Antibody Recognition of the Hydrogenase Maturation Factor HypA

Target, HypA from Eubacteriales: MHEISVVYDAIRIASENGQKNNIKSINKIFMRIGEFSCINEKSLNFAFDLLKKDTICEDASIIVETIKAKSLCNYCNEEFFIDYTNKICPKCKRHSSNIIGGHEILVWKIEGE

Starting antibody Fv: VH: QVQLVQSGAEVKKPGASVKVSCKASGYTFTNRFINWMRQAPGQGLEWMGWILPGFGLTTYADKFQGRVTFTLDTSISTAYMELSRLRSDDTAVYYCARFYLGRYGTTILDIWGQGTLVTVSS VL: DVVMTQSPLSLPVTLGQPASISCRSSQSSSQGDGGITLHWYLQKPGQSPQLLIYEISNRFSGVPDRFSGSGSGTDFTLKISRVEAEDVGVYYCMQSRILLKTFGQGTKLEIK

The two are predicted to dock like this:
Amino acid sequence: MHEISVVYDAIRIASENGQKNNIKSINKIFMRIGEFSCINEKSLNFAFDLLKKDTICEDASIIVETIKAKSLCNYCNEEFFIDYTNKICPKCKRHSSNIIGGHEILVWKIEGE
Amino acid sequence: QVQLVQSGAEVKKPGASVKVSCKASGYTFTNRFINWMRQAPGQGLEWMGWILPGFGLTTYADKFQGRVTFTLDTSISTAYMELSRLRSDDTAVYYCARFYLGRYGTTILDIWGQGTLVTVSS
Amino acid sequence: DVVMTQSPLSLPVTLGQPASISCRSSQSSSQGDGGITLHWYLQKPGQSPQLLIYEISNRFSGVPDRFSGSGSGTDFTLKISRVEAEDVGVYYCMQSRILLKTFGQGTKLEIK
Repeated sequence: MHEISVVYDAIRIASENGQKNNIKSINKIFMRIGEFSCINEKSLNFAFDLLKKDTICEDASIIVETIKAKSLCNYCNEEFFIDYTNKICPKCKRHSSNIIGGHEILVWKIEGE
Repeated sequence: QVQLVQSGAEVKKPGASVKVSCKASGYTFTNRFINWMRQAPGQGLEWMGWILPGFGLTTYADKFQGRVTFTLDTSISTAYMELSRLRSDDTAVYYCARFYLGRYGTTILDIWGQGTLVTVSS
Repeated sequence: DVVMTQSPLSLPVTLGQPASISCRSSQSSSQGDGGITLHWYLQKPGQSPQLLIYEISNRFSGVPDRFSGSGSGTDFTLKISRVEAEDVGVYYCMQSRILLKTFGQGTKLEIK
């Protein structure tokens, strides 16, 4: 499902970049994953372990950096961290719906030999 | 010599079900999606969905949701497609194909079964 | 739902002449975040489909260099520089999202 699609895309991106850089075996795939992305890290790793076989990523691990959700207050023009239960601007105490971070799903670095 | 070998042709009456088999050889069965397609006489190819062996995850195209079921027997590297409540417009050749994520990120339906003709007639 | 439209649907060609087949997606791929691409298949008479071109322009193993693919966005083209008798069959484009697949209607290539 969602984790499987993410893993397939991560393997594809890593493999293409590894090939372009003459890497024969990828050891690490570094991902940034937002808190609001609906990605379960355990499910992601399980799907990765299943799908990486027979690829350049067969011996690789995914390294996840979780990105905290952020909003921009339309009144104060300030960024602040949010979660599912609290989206109130700390300065003006108004509810913010201008979410500017926390939905990231991207590969930003690979390592290999 | 990667191969997908399908079961033989079937003739069914409206309202019945059909179960088509697709036996894989020459690769690690549990690591690759099996996609199902069909082709009615004189018509183009129509994607029905996929199953991921080893995890048992499935996706069905909206048109077939509720009538099609994909199953597996991993001990014999075989995928199955069962289509229920058959109608005359389900007469088609049914194909299985491997969805391949290659060593360098290639994503294709690279190996196809030979096709299974299912004829639905009164 | 994505619709893939091929043109022409019937393509009679004289041996040795070029042929060109068009495929258009109803969905813009300019918003693609990876994993959205296009492939070309040939179904020869009495056979299952076989891959010709993957990821827009890459020839699959064993495919002659007279076949080429090009395109971007919503518009894609398969070209055959010199048609041979063995090229007869139905050509399909297929848009591949990460997990979802959509075929065009097919283009039947015949020798005059």

The site was largely helical, with hydrophobic residues (Ile4, Tyr8, Phe46, Leu50, Leu51), polar ones (Arg12, Glu16, Gln19) and an adjoining loop that included Asp54 through Ile56. All structures and binding outcomes here were computed, not measured.

Antibody residues carry H: (heavy) or L: (light) and are numbered sequentially along each chain; target residues have no prefix. Each round altered the best design so far, called the reference. The first reference could not be placed reliably on HypA.

1. The model indicated that H:Y104R with L:G34N weakened the interface. Neither design had a dependable pose, so contacts could not explain the decline, and both changes were dropped.

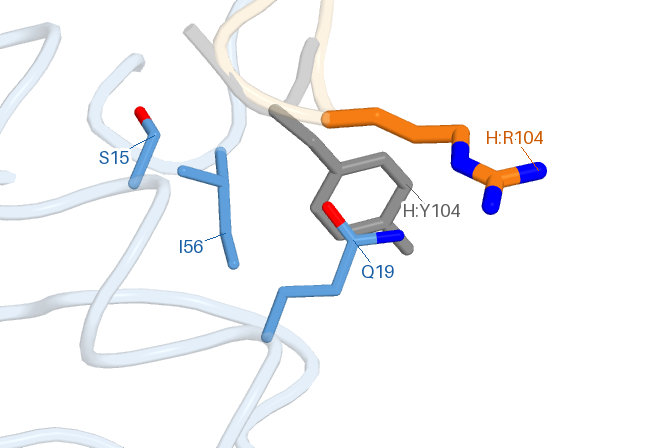
H:Y104R near Ser15, Gln19 and Ile56, with the old side chain gray, the new one orange and target residues blue. Here and below, any dashes link polar atoms that lie close in one sampled model; a bond that most other predictions lack is treated as absent in the text.

2. With H:G105F, predicted binding came out about equal to the reference. The variant adopted a definite pose, its new CDR-H3 ring lying against Tyr8 and Arg12. That packing brought no net benefit, and the glycine stayed.

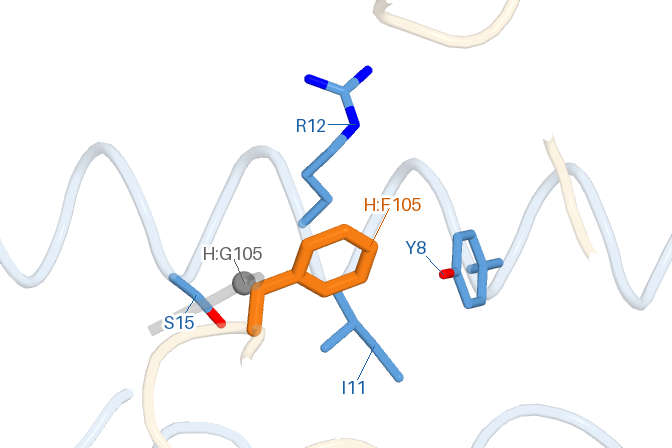
H:G105F beside Tyr8, Ile11, Arg12 and Ser15.

3. Together, H:L57W and H:R103Q undermined the modelled interaction. One enlarged a CDR-H2 side chain and the other removed a CDR-H3 charge, but without a reliable pose the cause remained unclear. Neither was kept.

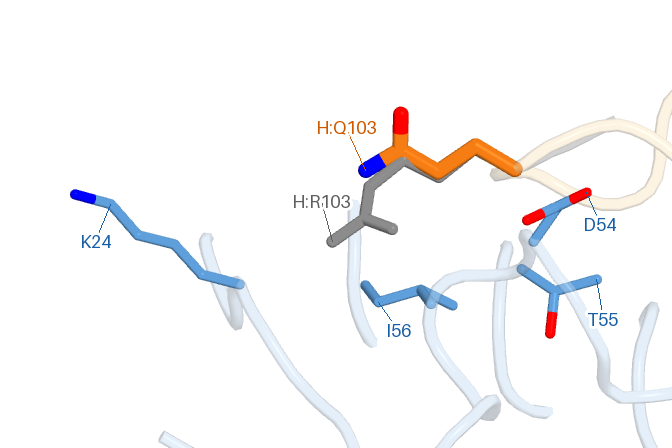
H:R103Q with Lys24, Asp54, Thr55 and Ile56.

4. Set against the reference, H:T107P had the advantage in predicted binding. The complex now had a defined pose, although the proline only grazed Tyr8. Because proline restricts the backbone, it may have helped by shaping CDR-H3. This variant became the reference.

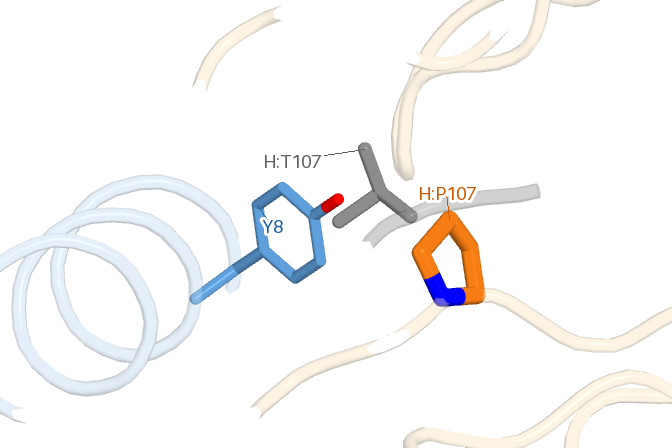
H:T107P next to Tyr8.

5. Predicted affinity improved with H:F33V and L:I98G, and both were carried forward. H:Phe33 had packed against Ile4 and Leu51, whereas valine merely brushed Leu50 and Leu51. In CDR-L3, glycine traded the isoleucine's packing on Tyr8 for a backbone hydrogen bond to it. CDR-H2 contacts also shifted: H:Trp50 gained Ile4 and H:Leu52 gained Ala47 and Leu50, all of which H:Phe55 lost.

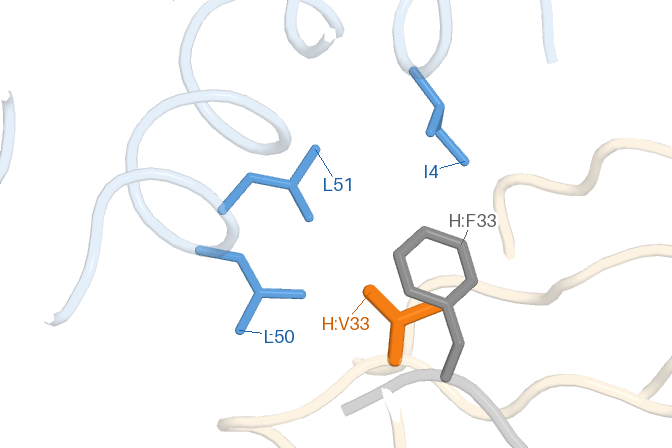
H:F33V among Ile4, Leu50 and Leu51.

6. In the model, the reversion H:V33F strengthened the interface, and it was retained. The ring again reached Ile4 and Leu51, apparently covering this hydrophobic patch better than valine, while H:Leu52 gained Leu51 and H:Phe55 regained Ile4. The new reference differed from that of round 4 only by L:I98G, which identified the glycine as the helpful change in round 5.

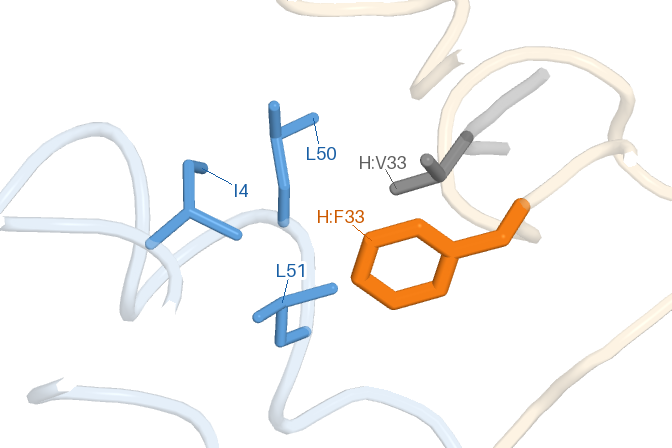
H:V33F among Ile4, Leu50 and Leu51.

7. With H:L101W, computed binding came out far weaker, and leucine was kept. It had rested against Tyr8, Ile11 and Arg12; tryptophan gave up Arg12 and reached Leu51 and Thr55. Arg12 also lost its contacts with H:Gly105, H:Pro107 and L:Glu55, suggesting that the bulky indole disrupted the arrangement around it.

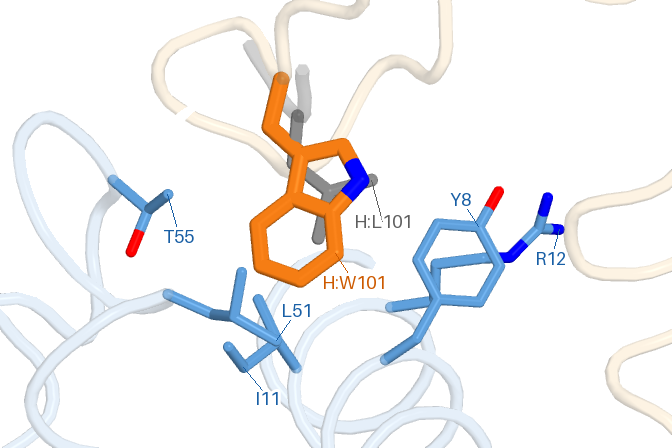
H:L101W with Tyr8, Ile11, Arg12, Leu51 and Thr55.

8. H:Y104G severely undermined the predicted interaction and was rejected. Tyrosine had covered Gln19 and Ile56, whereas glycine only skimmed Ser15, Glu16 and Gln19. Hydrogen bonds from H:Arg103 to the Lys24 backbone and from H:Gly105 to Arg12 vanished too. Removing the ring probably cost both packing and loop order.

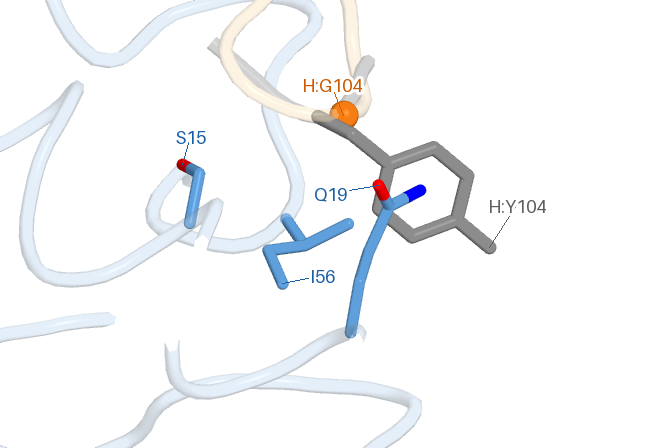
H:Y104G near Ser15, Gln19 and Ile56.

9. For H:L52I with H:Y104K, the binding prediction heavily favored the reference, which stood. H:Leu52 had packed on Ile4 and Leu51, and H:Tyr104 on Gln19 and Ile56, but the variant had no trustworthy pose. Loss of the ring was a plausible cause, although the altered branching at H:52 could have contributed.

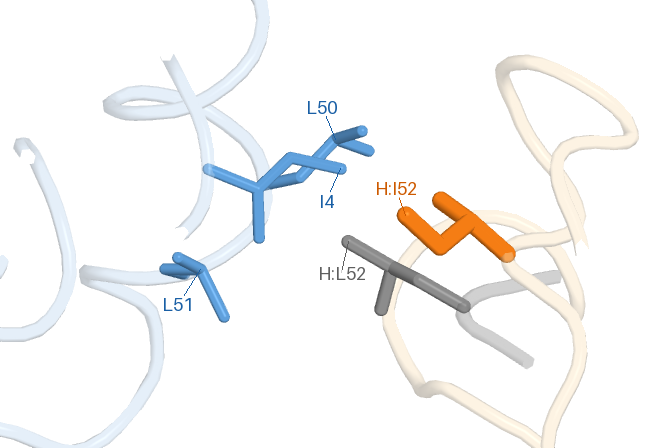
H:L52I beside Ile4, Leu50 and Leu51.

10. Expected affinity declined with L:E55Y, so glutamate remained. It had formed a salt bridge with Arg12 while lying near the like-charged Glu16. Tyrosine packed on Arg12 and hydrogen-bonded to Glu16, but H:Leu101 lost Arg12 and H:Arg103 lost Thr55. The salt bridge seemed worth more than relief from the repulsion.

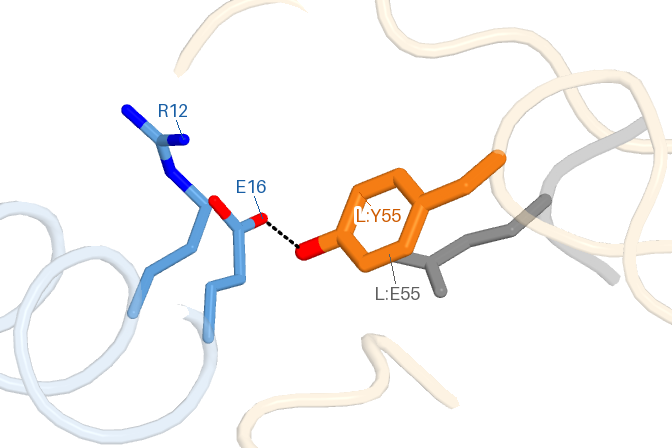
L:E55Y with Arg12 and Glu16.

11. According to the model, H:R103K with H:P107S greatly weakened the interface, and both were discarded. Lysine preserved the Ile56 contacts but lost arginine's hydrogen bonds to the Lys24 and Thr55 backbones, which a broad guanidinium group is better shaped to span. Serine gave up proline's packing on Arg12 and scarcely reached Tyr8. Either loss could have been responsible.

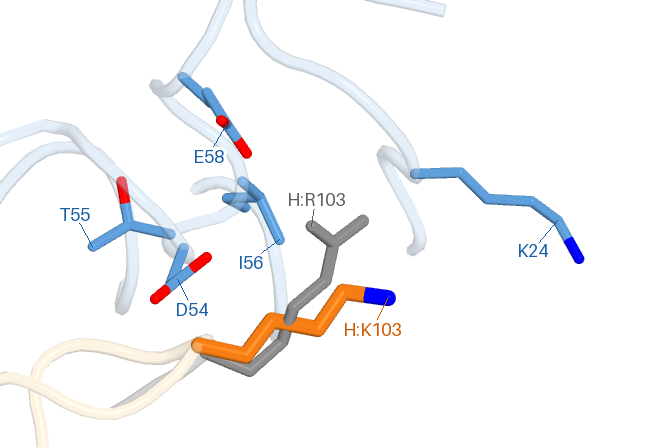
H:R103K near Lys24, Asp54, Thr55, Ile56 and Glu58.

12. With H:F99G and H:Y104F, predicted binding roughly matched the reference, which was unchanged. Glycine lost the packing on Tyr8, but H:Pro107 picked up that residue, perhaps compensating. H:Phe104 kept Gln19, lost Ile56 and hydrogen-bonded to Arg12 through its backbone.

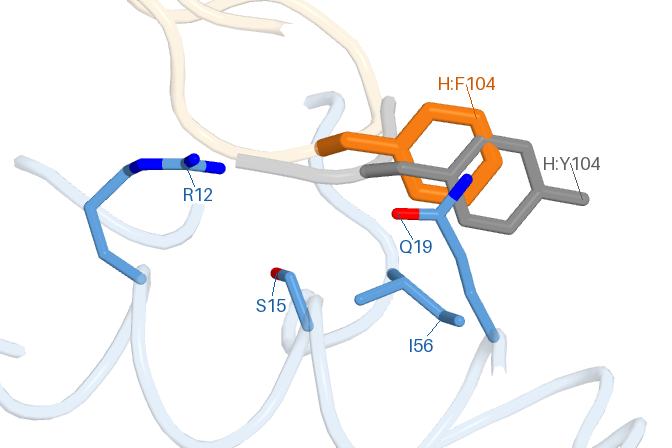
H:Y104F with Arg12, Ser15, Gln19 and Ile56.

13. The pair H:R32I and H:F99K sharply undermined the computed interaction and was dropped. H:Arg32 had formed a salt bridge with Asp54, and H:Phe99 had lain against Tyr8; the variant could not be positioned with confidence. Breaking the ion pair or burying a lysine might each have been costly.

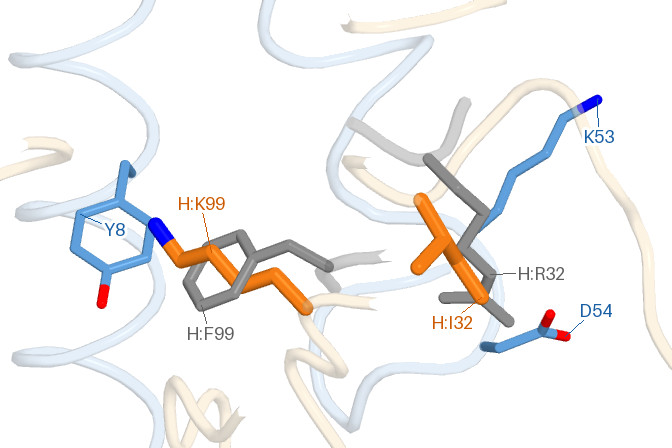
H:F99K and H:R32I with Tyr8, Lys53 and Asp54.

14. Against H:F55V with H:Y104F, the reference held the advantage in predicted binding and stayed. H:Phe55 had spanned Met1, Ile4, Phe46 and Ala47, while valine reached only Phe46. H:Phe104 preserved the packing on Gln19 and Ile56, making the shorter side chain at H:55 the likelier cause.

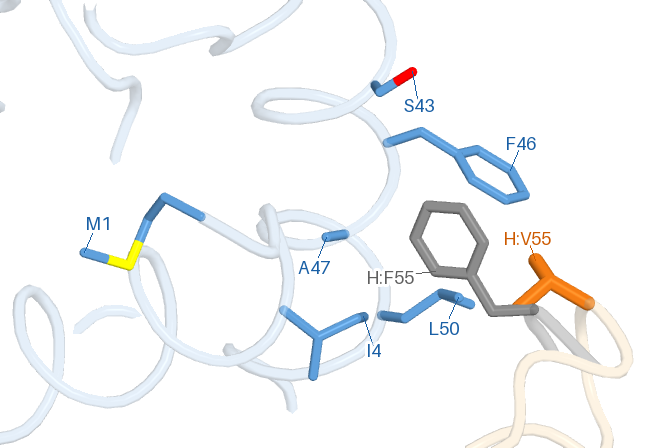
H:F55V among Met1, Ile4, Ser43, Phe46, Ala47 and Leu50.

15. Modelled affinity fell with L:T37W, and the change was not kept. Threonine had hardly touched Arg12. Tryptophan packed against it, but the hydrogen bond from the H:Gly105 backbone to Arg12 disappeared. As in round 7, added bulk appeared to disturb that arginine's existing partners.

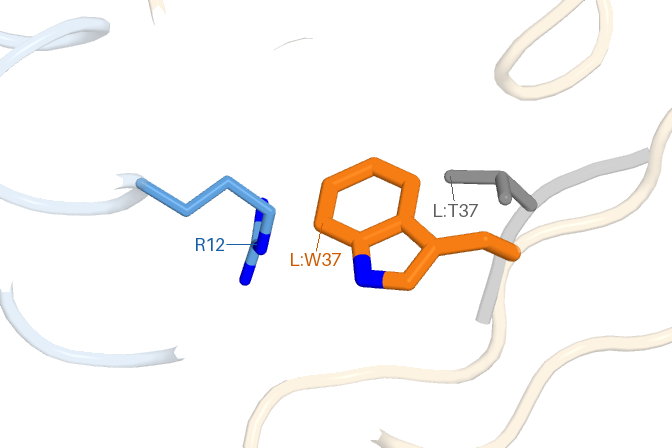
L:T37W next to Arg12.

16. The model indicated that H:L57E with H:Y104F strengthened the interface, and both were adopted. Glutamate retained leucine's packing on Met1 and Ile4 and added a hydrogen bond to the Met1 backbone. Phenylalanine, like tyrosine, covered Gln19 and Ile56. A carboxylate would suit the target's amino terminus, but neither change was tested alone.

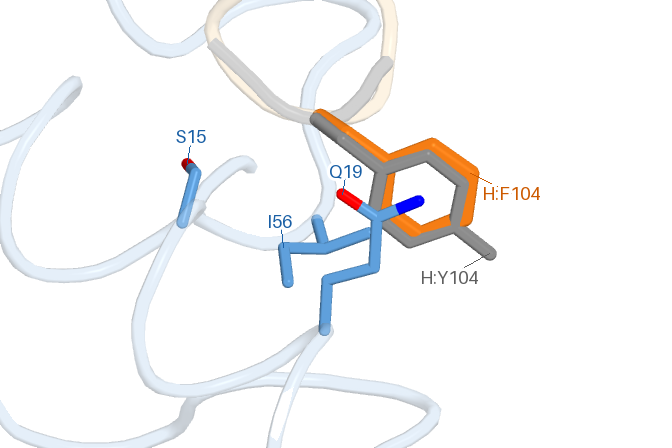
H:Y104F near Ser15, Gln19 and Ile56.

The best design overall came from round 16 and carried H:L57E, H:Y104F, H:T107P and L:I98G. Its predicted binding was far better than that of the start, with moderate confidence in the interface.

Final design: VH: QVQLVQSGAEVKKPGASVKVSCKASGYTFTNRFINWMRQAPGQGLEWMGWILPGFGETTYADKFQGRVTFTLDTSISTAYMELSRLRSDDTAVYYCARFYLGRFGTPILDIWGQGTLVTVSS VL: DVVMTQSPLSLPVTLGQPASISCRSSQSSSQGDGGITLHWYLQKPGQSPQLLIYEISNRFSGVPDRFSGSGSGTDFTLKISRVEAEDVGVYYCMQSRGLLKTFGQGTKLEIK

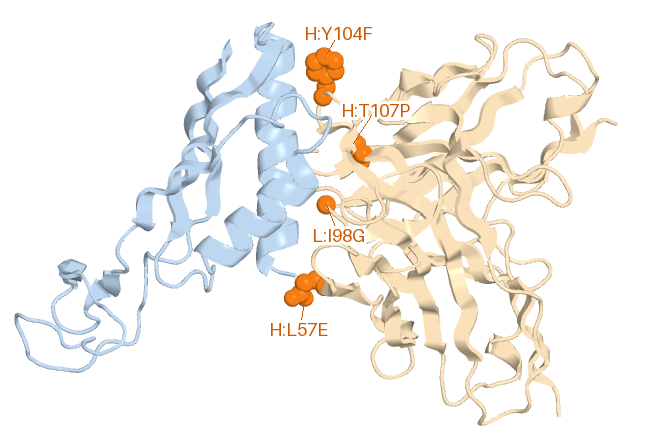
The final complex, with HypA pale blue, the antibody pale orange and side chains that differ from the start as orange spheres.

Against this target, the predictions favored broad hydrophobic cover of Ile4, Phe46, Ala47, Leu50 and Leu51, supplied by aromatic rings at H:33, H:50 and H:55 and leucine at H:52. Around Arg12 they favored an acid at L:55, leucine at H:101, proline at H:107 and a backbone hydrogen bond from H:105. Arginine at H:103 engaged the backbone at Lys24 and Ile56, a ring at H:104 covered Gln19 and Ile56, and glycine at L:98 suited Tyr8. Support for H:Arg103, for H:Arg32 opposite Asp54 and for H:Glu57 beside Met1 came only from paired changes. The predictions disfavored shrinking the rings at H:33, H:104 and probably H:55, giving up the Arg12 salt bridge, and crowding that arginine with tryptophan.